Mutating a minibinder against HupD

The target is the bacterial hydrogenase expression/formation protein HupD.

Target sequence: MRVVILGIGNILMSDEGIGVHAVEALQQRFLLPDNVEVVDGGTTGMELLPDLQGAHDLIVIDAVRVGAAPGSVVRLEGEEVPAFFKTKLSPHQVGLCDVLAALRFSGGAPERVVLIGVQPVSLEMAMELSPDVAAKMDRVLELVTEELAAIGSPARARV

Starting binder sequence: DDEEEDLLFGFILYILFNYAYEAYRASGHKDPALREFMEEIFEAMEEFAEENGLDADFFRERFFN

Here is the predicted structure of the unmutated complex.
Amino acid sequence: MRVVILGIGNILMSDEGIGVHAVEALQQRFLLPDNVEVVDGGTTGMELLPDLQGAHDLIVIDAVRVGAAPGSVVRLEGEEVPAFFKTKLSPHQVGLCDVLAALRFSGGAPERVVLIGVQPVSLEMAMELSPDVAAKMDRVLELVTEELAAIGSPARARV
Amino acid sequence: DDEEEDLLFGFILYILFNYAYEAYRASGHKDPALREFMEEIFEAMEEFAEENGLDADFFRERFFN
């Protein structure tokens, strides 16, 4: 079954780019099964539709504001994900919501959506993650690889 | 009008960054020359913001919506 790992966010704004940095790191550090596709979604909107259509599992990595301490890593799934997006959208999350809504209407929507979020520490104009969020990359990738293992599509660390 | 010209130049830099980033994505995040080019445009954006007394919110508010 097709699995999509989607990183979204703005790499110009420090921790807002964590999703994009994470998928880049995932590809660099792991070999993924043939049914797993990694997508750097950046801040694109409806252009994501072909990437997400027909995915059974969708794992989204993004910066999120969930009222946790800055630098916190959180995992949301199922109905928690749409509820979060209703109240805490950034421009790049609006596009994702639109695509998911279109797929629910027309068919081909993912059966399972998981959001792995990082509470940002810095929103300054920088291409680098803040030191605190950068230190959380291993934990983010651990959550992603745990999700992959749980759905029967385990990643293998590159040598 | 001077503020409009400053906004236009900042917008042009943002557009250039996005074009470079699209090319970098198309390379599979593997082209170091494209990565370096993105960083050079970013440095120009930082210099532009500093010279005009602007901060990170300038780009966020104008180009994120």

Every structure and binding outcome here is a computed prediction, not a measurement.

1. E46K+A49V vs. the template (the best design so far, here the starting one): predicted stronger. Both sit on binder helix 2. Lys46 packs against target Met125, which Glu46 only grazed, and Val49 now just reaches it. The extra nonpolar contact may help, although binder Met45 and Ala56 stop packing there. Elsewhere, binder Arg60 gains a salt bridge to target Glu16, and binder Tyr24 loses its hydrogen bond to target Glu24. This variant becomes the template.

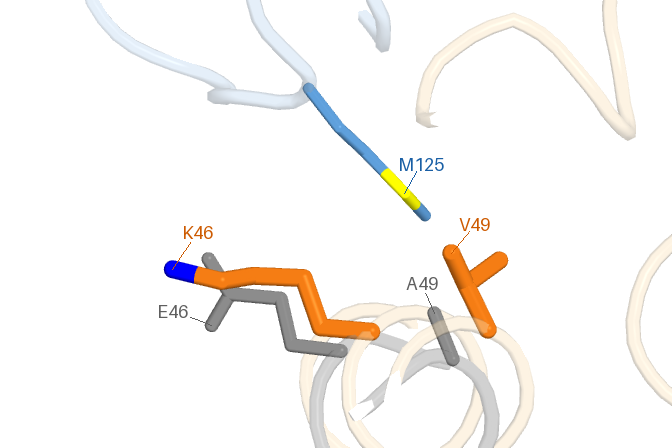
E46K+A49V beside target Met125, with old side chains gray, new ones orange and target residues blue. Each close-up shows one of several predicted models, with close polar atoms joined by dashes; some don't hold up in repeat predictions, and the text doesn't count them.

2. The predicted binding call for Y21N+R35A+E39V is a loss. In the template, Tyr21 on helix 1 lies against target Ile11 and hydrogen-bonds to target Asp40, while on helix 2 Glu39 packs against target Met127 and Arg35 brushes it. All three replacements are shorter, but the variant cannot be placed reliably, so the responsible mutation is unknown. The template stays.

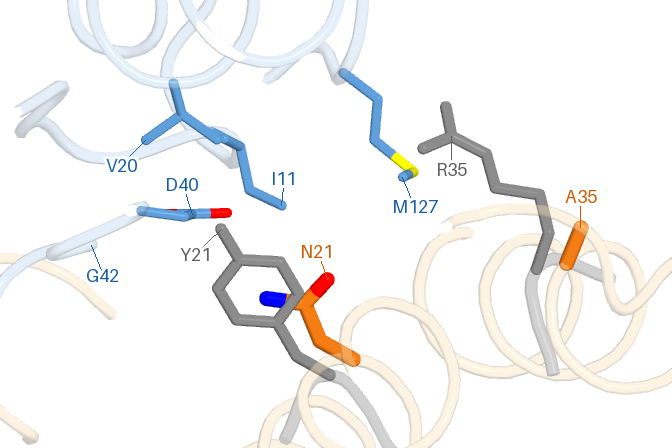
Y21N+R35A with target Ile11, Asp40 and Met127.

3. Expected effect on affinity, F17K+A56S+R60D: strongly detrimental. No dependable complex emerges, so we reason from the template. Phe17 on helix 1 covers target Ile11, Leu12 and Met127, a greasy patch ill suited to lysine's charge. On helix 3, Arg60 pairs with target Glu16, which aspartate would repel. Ala56 makes only slight contact, so serine seems the mildest change. None is kept.

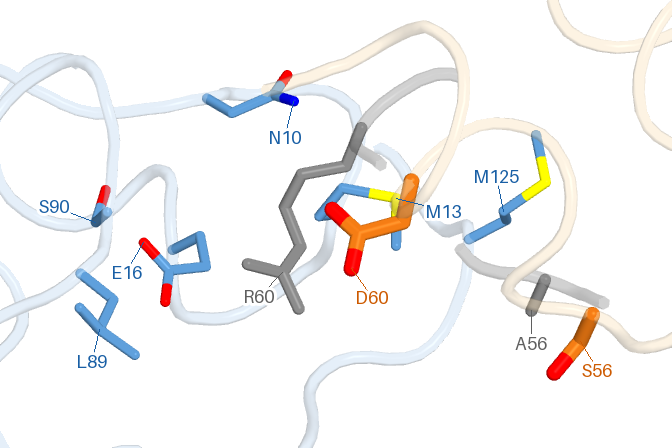
R60D+A56S with target Met13, Glu16 and Met125.

4. So, F17I+H29N+F64T versus the template: the variant is predicted to bind more weakly. Again its position is uncertain. Each mutation removes a ring that was touching the target: Phe17 on the nonpolar patch, the loop residue His29 against target Glu24 and Asp40, and Phe64, on helix 3, against target Thr43 and Pro91. Smaller side chains plausibly cover these surfaces less well. The template is unchanged.

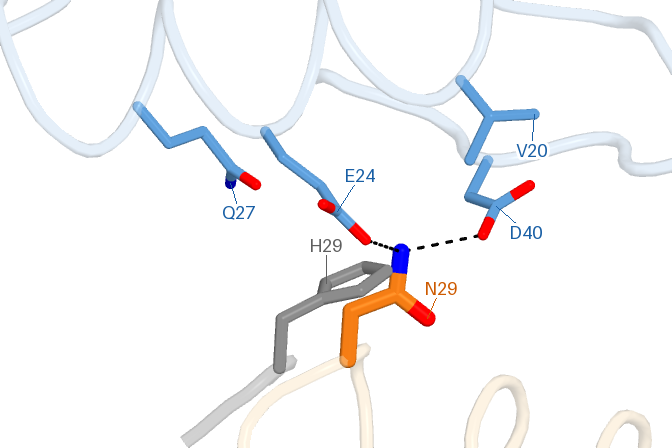
H29N with target Val20, Glu24, Gln27 and Asp40.

5. The D2T+R25K+A56S variant, modelled with the target, is seemingly a stronger binder. Lys25 on helix 1 keeps arginine's packing and backbone hydrogen bond with target Asp40, but not its salt bridge. Position 2 stays off the interface, and Ser56, like alanine, only skims target Met13 and Met125. Binder Tyr24 regains its hydrogen bond to target Glu24, but the contacts offer little other explanation. All three mutations carry forward.

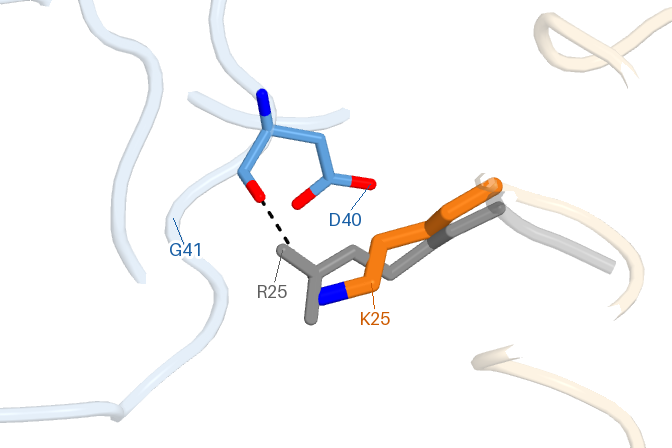
R25K with target Asp40 and Gly41.

6. G10T+F37E+F63I vs. the template: predicted equivalent. These positions, one on each helix, make no lasting contact with the target before or after, which may explain their tolerance. New contacts do appear elsewhere, including binder Tyr14 against target Leu12 and binder Val49 against target Met125, so added contacts need not bring a predicted gain. We keep the template.

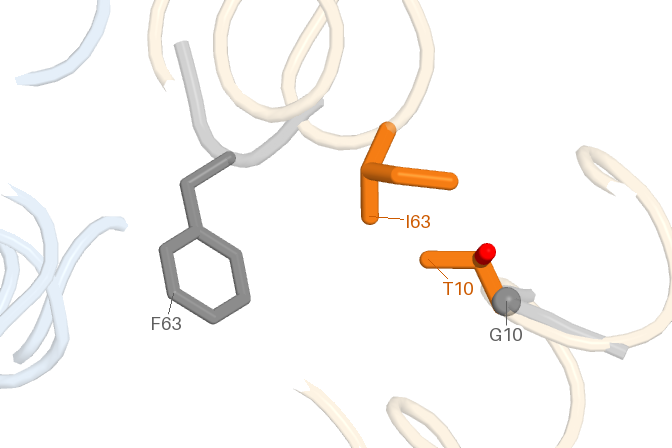
F63I+G10T, with the old binder laid onto the new pose and no target residue near enough to draw.

7. The predicted binding call for Y14L+E22A+F64L is a gain. Phe64 only grazed target Asn10 and Thr43 in this template, whereas Leu64 settles against target Met13, a natural partner for an aliphatic side chain. On helix 1, Leu14 lightly touches target Leu12, and position 22 remains out of contact. Binder Met45 and Val49 now pack on target Leu12 and Met125 respectively, and binder Ser56 hydrogen-bonds to target Glu124. The set seems to improve the overall fit and becomes the template.

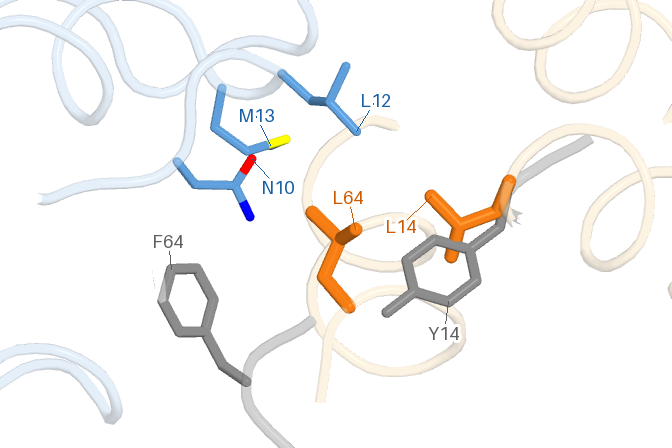
F64L+Y14L with target Asn10, Leu12 and Met13, the old binder laid onto the new pose.

8. Expected effect on affinity, K25G+M38I+K46E: strongly detrimental. Glycine, a poor helix former, gives up Lys25's contact with target Asp40, and binder Tyr21 and His29 lose their hydrogen bonds to that aspartate too. Glu46 again barely reaches target Met125. Ile38 on helix 2 lies closer against target Met127 than methionine did, but this apparently cannot offset the losses. The variant is dropped.

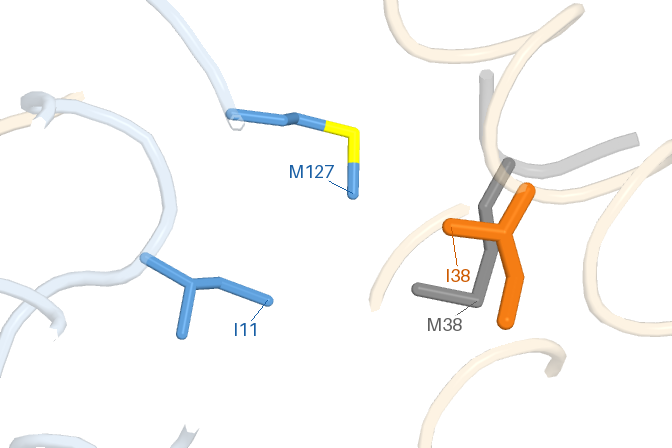
M38I with target Ile11 and Met127.

9. So, K25H+F42Y+K46V versus the template: the variant is predicted to bind far more weakly. It has no trustworthy placement. In the template, Phe42 on helix 2 nestles among target Leu12, Met125, Ala126 and Met127, where an added hydroxyl could be hard to accommodate. Histidine and valine also lack the reach of the lysines that meet target Asp40 and Met125. The template stands.

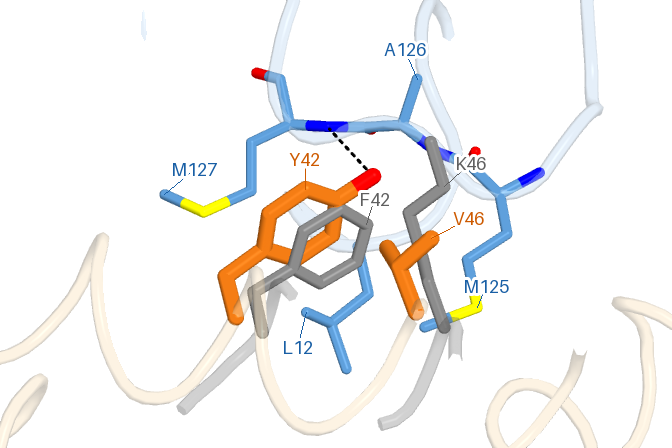
F42Y+K46V with target Leu12, Met125, Ala126 and Met127.

10. The L14Q+E39L variant, modelled with the target, is seemingly a much weaker binder. Polar Gln14 loses leucine's light contact with target Leu12, while Leu39 rests on target Met127 just as glutamate did. Binder Met45 also leaves target Leu12, and binder Ser56 stops packing on target Glu124. New contacts from the binder's C-terminus evidently do not compensate, but the contacts hardly explain so large a drop. Neither mutation is retained.

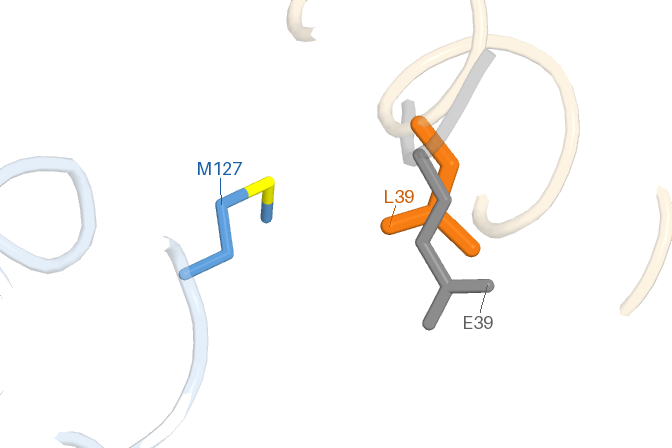
E39L beside target Met127.

11. L14F+K25M+R35M vs. the template: predicted much weaker. Phe14 and Met35 lose the faint contacts of their predecessors. Met25 still lies against target Asp40 but offers it no positive charge, and binder His29 lets go of that aspartate. Binder Glu39 also leaves target Met127. Removing two cations near target Asp40 and Glu24 may be costly, though the change at 14 could contribute. The template stays.

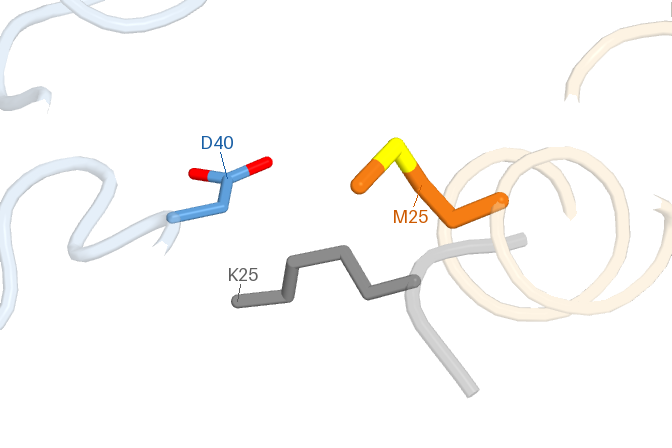
K25M beside target Asp40.

12. The predicted binding call for Y24M+M38T+L64M is a loss. The binder shifts on the target. Met64 leaves target Met13 and merely brushes Thr43, Met24 on helix 1 grazes target Met127 instead of Glu24, and Thr38 packs against target Met127. Binder Lys25 gains a salt bridge to target Asp40, but binder Tyr21 and His29 lose their hydrogen bonds to it. The new arrangement seems a poorer fit and is not adopted.

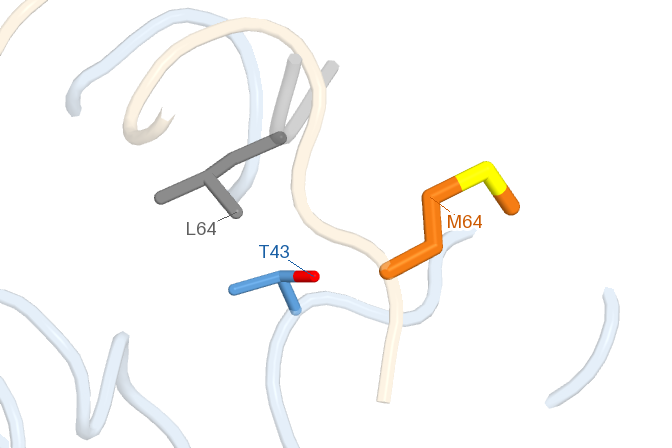
L64M near target Thr43, with the old binder laid onto the new pose.

13. Expected effect on affinity, Y21H+F42I+S56H: strongly detrimental. His21 keeps target Ile11 but loses the hydrogen bond to Asp40. Bulky His56 turns to target Met13, giving up serine's hydrogen bonds to target Glu124 and the Met125 backbone. Ile42 touches the same residues as phenylalanine, yet binder Phe17, Val49 and Phe59 each lose a nonpolar contact. Keeping the same neighbors need not mean keeping the same fit. We retain the template.

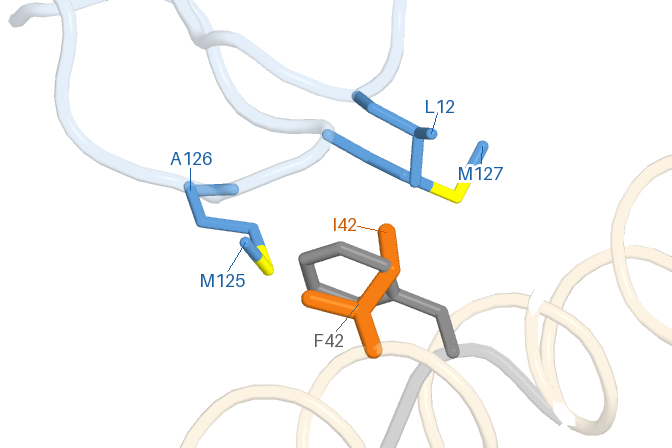
F42I with target Leu12, Met125, Ala126 and Met127.

14. So, R35G+R60K+L64V versus the template: the variant is predicted to bind far more weakly. Lys60 preserves the charge and the packing on target Met13, but loses arginine's hydrogen bond to the backbone of target Leu123. The shorter Val64 no longer reaches target Met13, and binder Ser56 detaches from target Glu124. Helix 3 thus appears loosened, while Gly35 makes no contact and may destabilize helix 2. None carries forward.

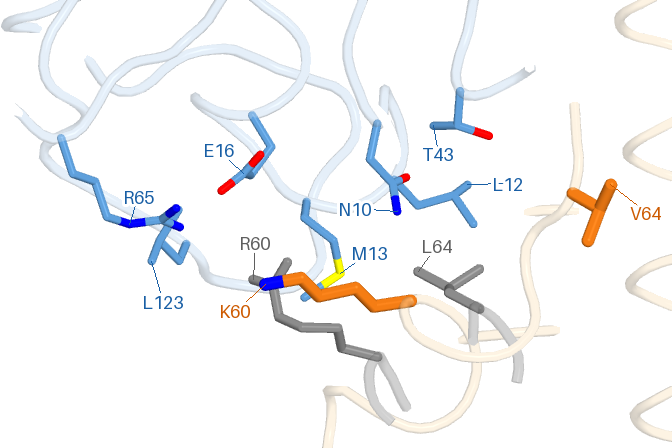
R60K+L64V with target Met13, Glu16, Thr43 and Leu123.

15. The L14Y+F42L+F59H variant, modelled with the target, is seemingly a much weaker binder. Its placement is unreliable, so we can only infer why. Phe59 on helix 3 spans target Leu12, Met13 and Met125, nonpolar company for a polar histidine. Leucine supplies less surface than Phe42, and Tyr14 undoes an accepted mutation. The template is unchanged.

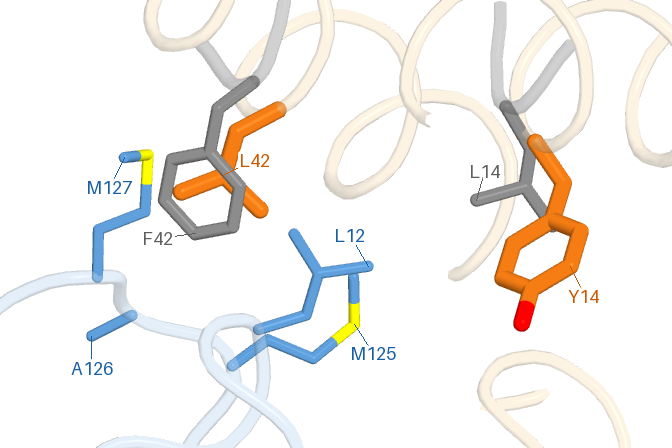
F42L+L14Y with target Leu12, Met125, Ala126 and Met127.

16. I15Q+P32R+E43K vs. the template: predicted stronger. Position 15 on helix 1 and positions 32 and 43 on helix 2 have no stable target contact before or after. The only addition is a hydrogen bond from binder Lys46 to the backbone of target Met125. Extra positive charge might suit the acidic residues around the site, but the direct contacts do not establish a cause. This variant becomes the template.

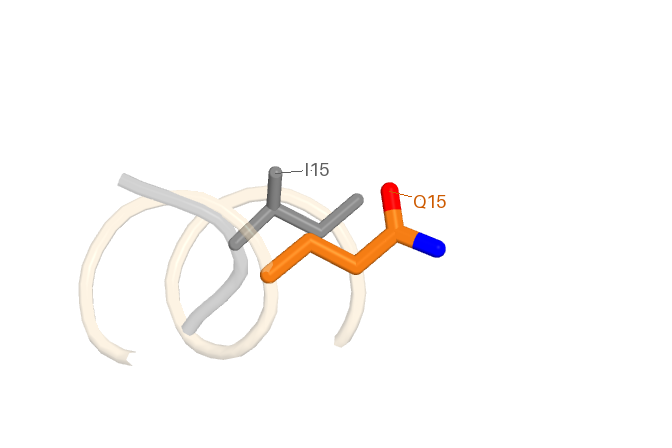
I15Q, with no target residue near enough to draw.

17. The predicted binding call for D6L+Y21N+F48L is no change. Positions 6 and 48, on helices 1 and 2, stay clear of the target. Asn21 barely reaches target Ile11 and loses tyrosine's hydrogen bond to target Asp40, but binder Lys25 forms a salt bridge there, perhaps compensating. Tyr21 therefore looks replaceable in this setting, which cautions against blaming it for the losses in variants 2 and 13. The template stays.

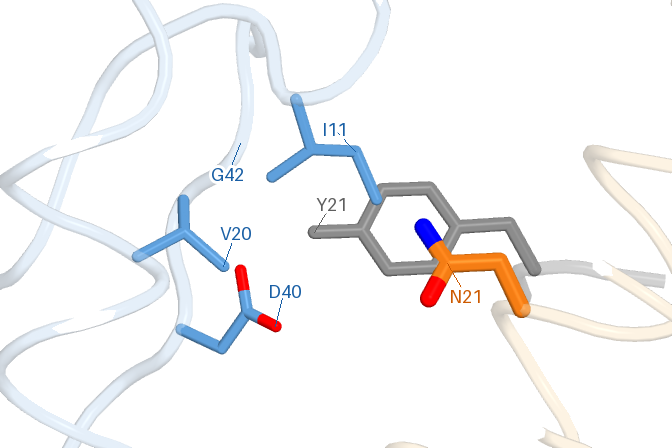
Y21N with target Ile11, Val20, Asp40 and Gly42.

The best design is variant 16, which combines the mutations of variants 1, 5, 7 and 16. It is predicted to bind far better than the starting design, and its interface is modelled with confidence.

Final binder sequence: DTEEEDLLFGFILLQLFNYAYAAYKASGHKDRALREFMEEIFKAMKEFVEENGLDSDFFRERFLN

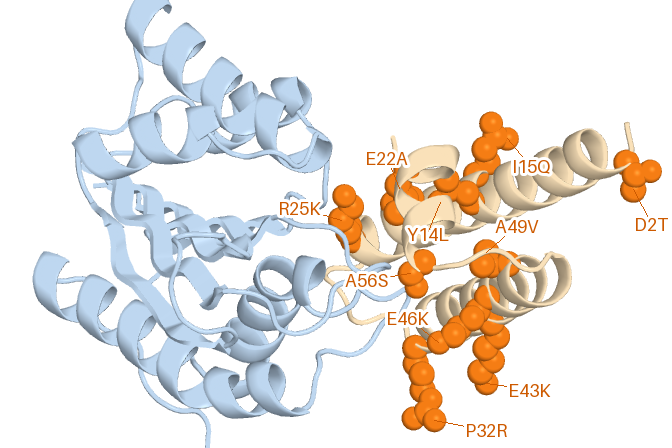
The final complex, with the target pale blue, the binder pale orange and side chains that differ from the start as orange spheres.

What does HupD want from a binder? Since mutations always came in groups, each preference is an inference. The predictions favor nonpolar cover for two target loops, carrying Ile11, Leu12 and Met13, and Met125, Ala126 and Met127. Binder Phe17, Phe42 and Phe59 provide the core, supported by Met45, Val49, Leu64 and a lightly touching Leu14.

Around that core, the predictions favor polar side chains of the right reach. Binder Lys46 and the small Ser56 hydrogen-bond to the backbone of target Met125, Ser56 also engages target Glu124, and binder Arg60 reaches the backbone of target Leu123. Target Asp40 is met by binder Lys25, His29 and the more dispensable Tyr21.

The predictions disfavor shrinking the three phenylalanines or making them polar, removing the charge at binder position 25, and replacing Arg60, even with lysine. Every variant altering binder Arg35, Met38 or Glu39 beside target Met127, or replacing Leu14, Lys46 or Leu64, is also predicted weaker. Positions away from the interface appear the safest to vary.